The target is 8-oxo-dGTP diphosphatase from Bacillota.

Target sequence: MLEVSAAILEQDGKILICQRSASKSCGLLWEFPGGKKEPHETIAQSLVRECQEELGITICKPVFFADVILPDKNLHLNFFKTAIQSGCLTRKEHAAFAWISPDEIGQYTFCPSDQQMLATVSLNALFQPYSSCQDKD

Starting minibinder: MKITKEEFEQLREIYDMLMDQYIRYEKLYKRDPGSERIKRKLENLLIQMQFVNKLQFKYLAQQ

Here is the predicted structure of the unmutated complex.
């Protein structure tokens, strides 16, 4: 099964969503940024790499949030809560970025796998601040 | 004003159906990017999916 990582980046009570390029599959739909795991990295390591490649940022330690399995597409998406440790968002692959609050999430149309995750999780948990308390453990 | 669980499940099915159409027309548009008919269909599908999505998230916010 293809392993994919995706970042739920939190900042000041908002989360980052990214609009796919018009030239890509599901073009102009919104997603959580990430990508395919490479053979010799962990799923968390793949997220760190993908955030640098796609967004130009270094992320804090990712914390697993949820996963989605799409057996008919042979796809396993792993969503992690994290935050920007350093760098500035750079638009390399995406058509747009948006930092959204809980009352704005319904204004966006998401790619199928991202929509499936959003339909099955607690919205309160999704927007929970990324806590530095996790660094104490 | 409240969305029931049964209504939410129907909204998810409608959303999936609209998304399948969007993906199909997206492929057609890439082969014929001058087509105003396909462009209009894609725009209408986005509007329809956005409407359905607002209702889905209204339900999720009630939970």
């Amino acid at each position: 099964m293809l392993e994919v990582s995706a970042a739920i980046l939190e900042q000041d009570g908002k989360i980052l969503i990214c609009q796919r390029s018009a030239s890509k599959s599901c073009g102009l739909l919104w997603e959580f940024p990430g990508g395919k795991k490479e053979p010799h990295e962990t799923i968390a390591q793949s997220l760190v790499r993908e955030c640098q490649e796609e967004l130009g940022i270094t992320i804090c330690k990712p914390v697993f949030f949820a996963d989605v399995i799409l057996p008919d597409k042979n796809l396993h998406l792993n969503f992690f809560k994290t935050a920007i440790q350093s760098g500035c968002l750079t638009r390399k692959e995406h058509a747009a970025f948006a930092w959204i609050s809980p009352d704005e999430i319904g204004q966006y149309t998401f790619c199928p796998s991202d929509q499936q995750m959003l339909a099955t999780v607690s919205l309160n948990a999704l927007f929970q601040p990324y806590s530095s308390c996790q660094d104490k453990d | 004003m409240k969305i029931t669980k049964e209504e939410f499940e129907q909204l998810r099915e409608i959303y999936d159906m609209l998304m399948d159409q969007y993906i199909r027309y997206e492929k057609l548009y890439k082969r014929d990017p001058g087509s105003e008919r396909i462009k209009r269909k894609l725009e209408n599908l986005l509007i329809q999916m956005q409407f359905v999505n607002k209702l889905q998230f209204k339900y999720l916010a009630q939970q």

None of these binders has been made or tested; all structures and binding effects are predictions.

## Design 1

Binder I23, on helix 1, rests against target C26. Is binding lost with I23→W?

Result: Yes, predicted binding falls far below that of the template (the best design so far). No reliable complex emerges, perhaps because tryptophan is too bulky beside this loop.

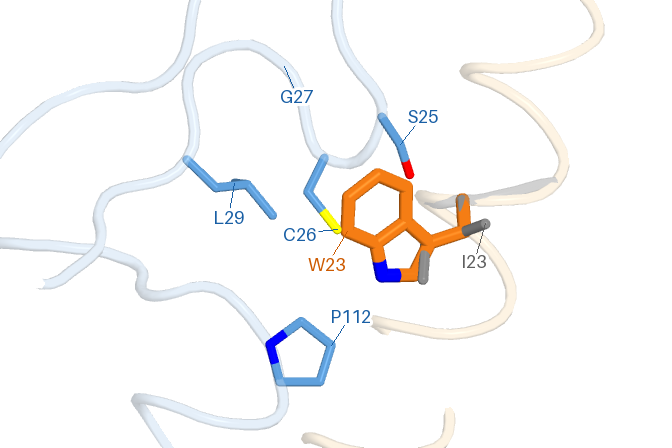
I23→W overlaid on the template's pose near target C26 and P112, with the old side chain gray, the new orange and the target blue. The close-ups each come from a single predicted structure, whose polar contacts are dashed; the description keeps to bonds found in a majority of the models.

## Design 2

Binder L60, on helix 2, touches target A119 and L123. Does L60→K enhance binding?

Result: Yes, predicted binding improves, and this becomes the template. Lysine keeps both contacts and hydrogen-bonds to the backbone of target A119 and V121, probably capping the end of that helix.

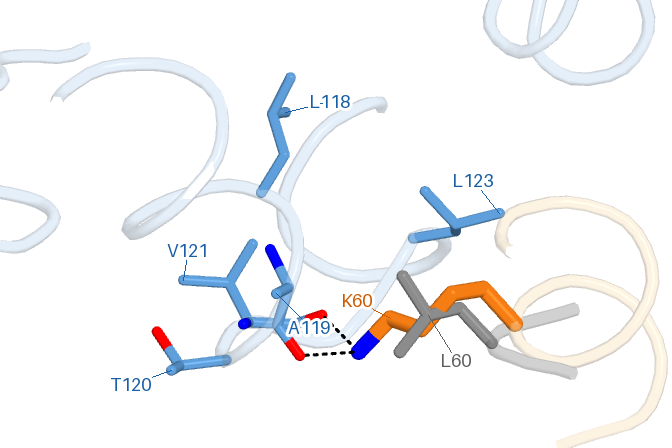
L60→K with target A119, V121 and L123.

## Design 3

Binder K5 has no steady partner, Q50 grazes target G106, Q107 and T109, and A61 grazes L123. Would you expect K5→R, Q50→G and A61→Q to destabilise the complex?

Result: Yes, it is likely destabilised, although Q61 hydrogen-bonds to target P102's backbone. Glycine may weaken helix 2, but no swap is isolated.

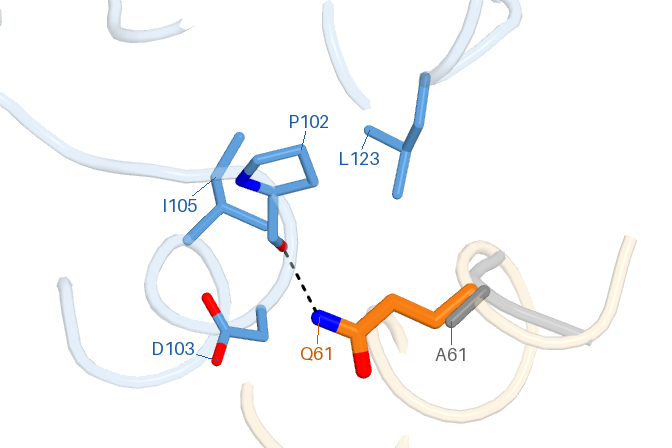
A61→Q with target P102 and L123.

## Design 4

Binder D16 makes no lasting contact, and I23 now just brushes target P112. True or false: D16→M with I23→E would cost binding.

Result: True, a large loss is predicted. The model finds no dependable binding position, so contacts cannot explain it.

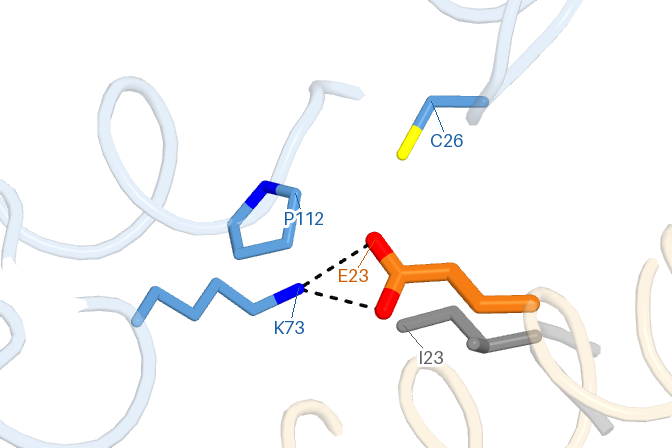
I23→E with target C26, K73 and P112.

## Design 5

What about D16→M alone, at that unengaged helix 1 position? Worth it?

Result: Probably not; binding is predicted to fall. Methionine reaches target P112, so the added contact does not account for the decline.

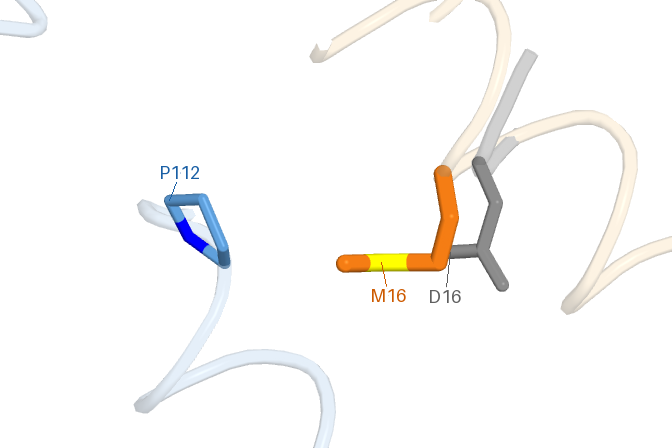
D16→M with target P112.

## Design 6

Binder I23 skims target P112, while I38 lacks a steady partner. Is binding lost with I23→E and I38→L?

Result: No, predicted binding is preserved, and the template stays. E23 forms a salt bridge with target K73, without net benefit. Design 4's large loss may therefore reflect its combination of swaps.

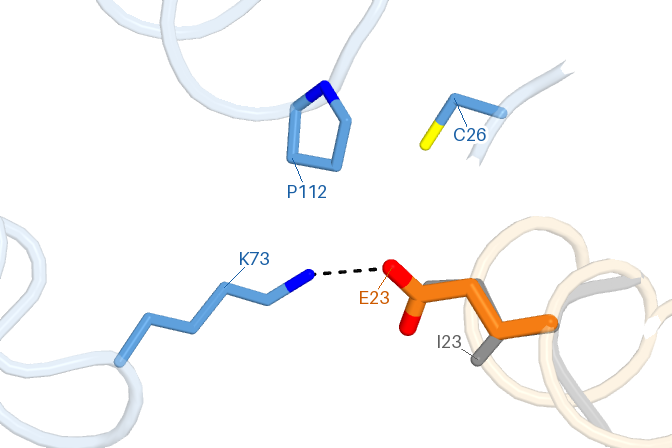
I23→E beside target K73, C26 and P112.

## Design 7

Binder R12 touches target A119, Y22 touches L29, and E26 meets S25 and hydrogen-bonds to the C26 and G27 backbone. Do R12→H, Y22→F and E26→P enhance binding?

Result: No, predicted binding drops sharply, leaving no credible pose. Proline could disrupt helix 1 and its loop bonds, though the other swaps may contribute.

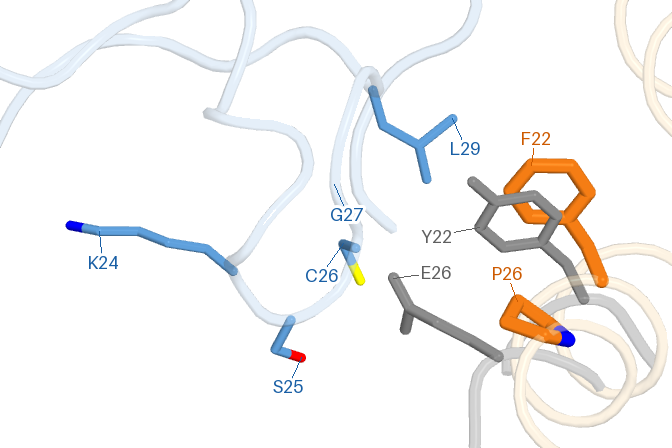
E26→P and Y22→F with target S25, C26, G27 and L29.

## Design 8

Binder Y15 hydrogen-bonds to target F110, N53 to Y108 and Q115, and K60 to A119 and V121. Would you expect Y15→S, N53→V and K60→H to destabilise the complex?

Result: Yes, it is likely greatly destabilised, and its arrangement becomes uncertain. Changing three hydrogen-bonding side chains together probably removes too much anchoring.

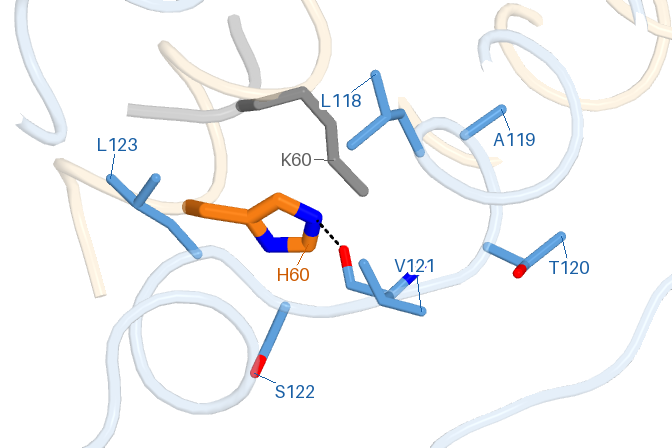
K60→H with target A119, V121 and L123.

## Design 9

Binder M19 lies against target L29 and P112, while L46 only grazes L29 and T109. True or false: M19→G with L46→M would cost binding.

Result: False; a large gain is predicted, making this the template. M46 settles against target L29 and makes a backbone hydrogen bond with T109, while G19 hardly reaches P112. Shrinking position 19 may make room for M46, but neither swap is tested alone.

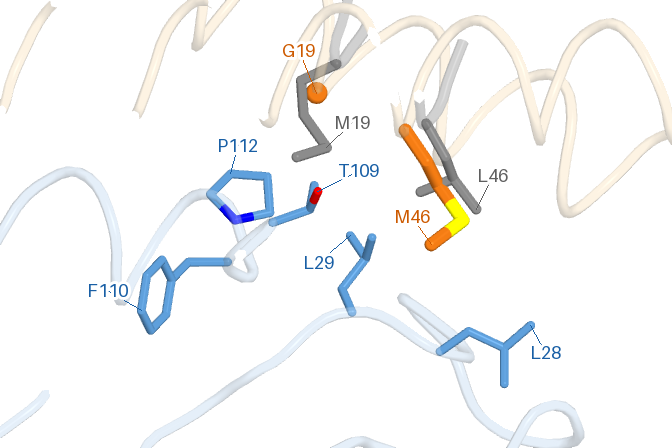
L46→M and M19→G with target L29, T109 and P112.

## Design 10

Binder Y15 hydrogen-bonds to target F110's backbone and touches Q115; M49 contacts T109. Are Y15→H and M49→R worth it?

Result: Probably not; predicted binding falls steeply, with no trustworthy complex. Histidine may be too short for tyrosine's bond, and arginine may bury a charge.

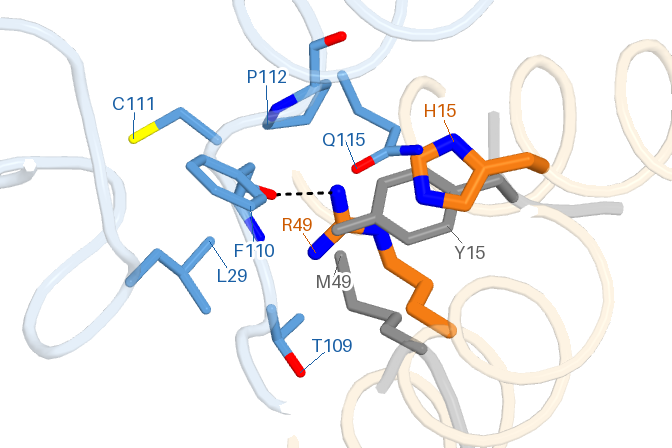
M49→R and Y15→H with target T109, F110 and Q115.

## Design 11

Binder E26 hydrogen-bonds to the backbone of target C26 and G27, and Q56 to Q115. Is binding lost with E26→K and Q56→Y?

Result: Yes, predicted binding declines. K26 bonds to target A22's backbone instead, and Y56 leans on A119. The original bonds probably suit better: lysine cannot accept hydrogen bonds from backbone amides as glutamate can.

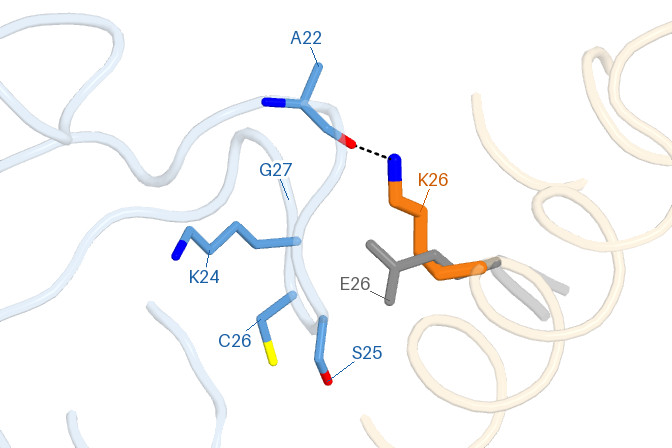
E26→K with target A22, C26 and G27.

## Design 12

Binder Y22, M46 and Q56 hydrogen-bond to target G27, T109 and Q115, respectively. Do Y22→F, M46→F and Q56→N enhance binding?

Result: No, they greatly reduce predicted binding. Both phenylalanines touch target L29, but all three bonds disappear. Nonpolar contact apparently cannot replace them.

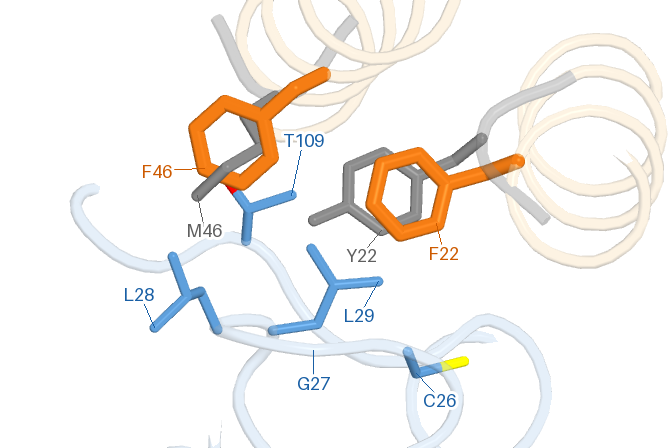
Y22→F and M46→F with target G27, L29 and T109.

## Design 13

Binder I23 touches target C26, Q56 bonds to Q115, and F57 covers I105, L118 and L123. Would you expect I23→E, Q56→N and F57→L to destabilise the complex?

Result: No, stability likely stays the same, and the template is unchanged. E23 pairs with target K73, N56 loses its bond, and L57 retains only I105. Gains and losses may cancel, or these contacts may matter little.

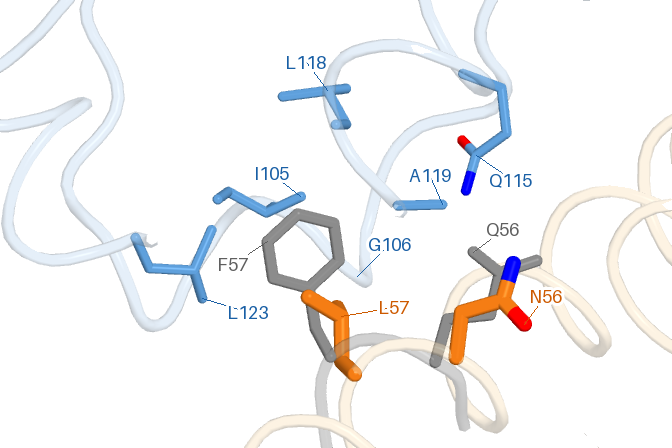
F57→L and Q56→N with target I105, Q115, L118 and L123.

## Design 14

Binder Y15 hydrogen-bonds to target F110's backbone; N53 bonds to Q115 and the I105 and Y108 backbone. True or false: Y15→L with N53→F would cost binding.

Result: True, the predicted loss is large. L15 still touches target Q115, and F53 meets I105, G106, F110 and L118. Neither side chain can hydrogen-bond, probably leaving buried polar groups unpaired.

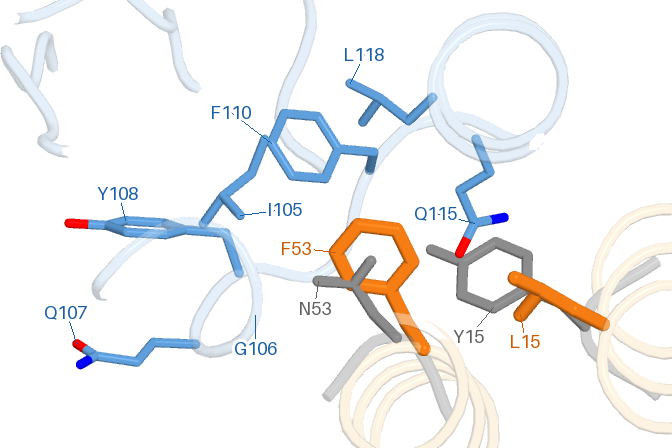
N53→F and Y15→L with target I105, Y108, F110 and Q115.

## Design 15

Binder K30 has no regular contact, Q50 touches target Q107 and Y108, and F57 meets I105, L118 and L123. Are K30→I, Q50→K and F57→L worth it?

Result: Probably, yes. A gain is predicted, and this becomes the template. I30 remains unengaged, K50 keeps target Q107, and L57 keeps I105. Binder Y15 and K54 newly touch target P112 and G106, but they also do so in design 13, so the contacts leave the gain unexplained.

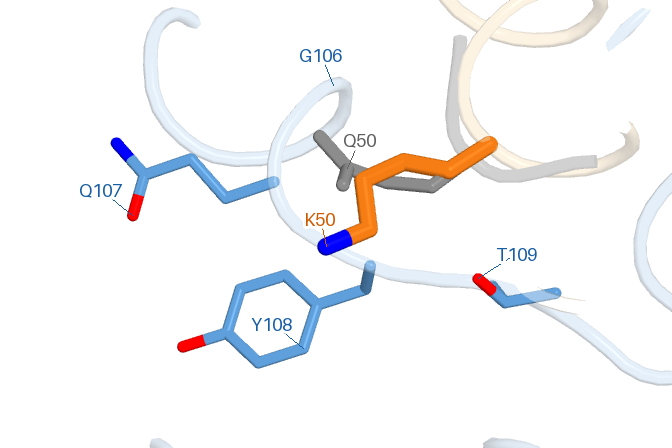
Q50→K with target Q107 and Y108.

## Design 16

Binder Y22 hydrogen-bonds to target G27, K54 touches G106, and K60 bonds to A119 and V121. Is binding lost with Y22→S, K54→Y and K60→V?

Result: Yes, predicted binding falls heavily, and the binder cannot be placed reliably. Serine probably falls short of the target loop, and valine cannot cap a helix as lysine can.

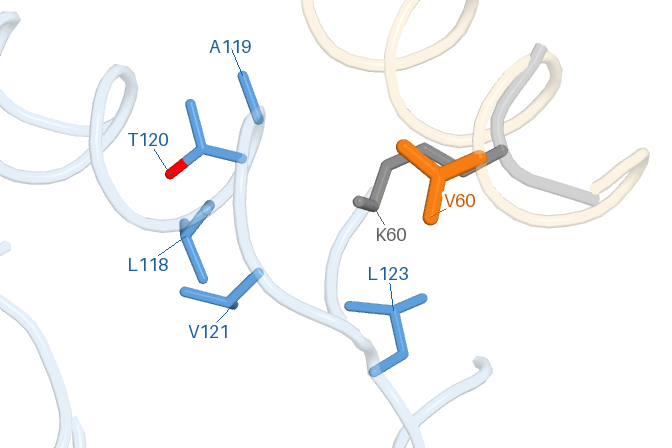
K60→V overlaid on the template's pose, with target A119, V121 and L123.

## Design 17

Binder F8 touches target A119, and E26 hydrogen-bonds to the C26 and G27 backbone. Do F8→V and E26→R enhance binding?

Result: No, predicted binding is much reduced. V8 and binder R12 both lose target A119, while R26 switches to A22's backbone. This echoes design 11, suggesting the loop prefers glutamate, although both designs carry a second swap.

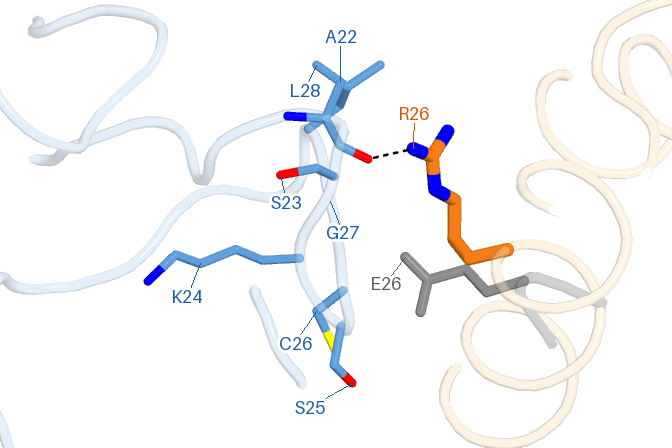
E26→R with target A22, C26 and G27.

## What the target wants

Design 15 is the best overall, predicted to bind far better than the start. It carries M19→G, K30→I, L46→M, Q50→K, F57→L and L60→K.

Final sequence: MKITKEEFEQLREIYDMLGDQYIRYEKLYIRDPGSERIKRKLENLMIQMKFVNKLQLKYKAQQ

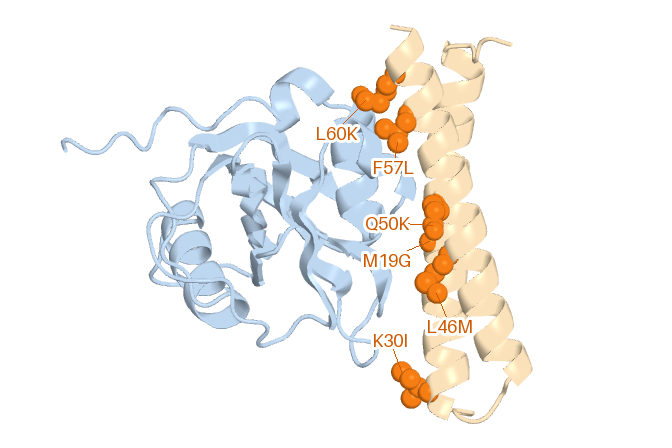
The final complex, with the target pale blue, the binder pale orange and side chains changed from the start as orange spheres.

The predictions favor side chains that hydrogen-bond to the target's backbone. On binder helix 1, these are Y15 for target F110, Y22 for G27, and an acidic E26 for C26 and G27. On helix 2, they are a small polar N53 for target I105 and Y108, and a long K60 for A119 and V121. Only the lysine's benefit is isolated; the others are inferred from combined swaps.

Nonpolar contacts complete the modelled interface: binder F8 on target A119, M49 on T109, and a flexible M46 on L29, paired with glycine at binder position 19. Position 23 tolerates isoleucine or glutamate, and 57 phenylalanine or leucine.

The predictions argue against tryptophan at binder position 23, methionine at 16, proline or positive charge at 26, and trading the backbone-binding side chains for nonpolar ones.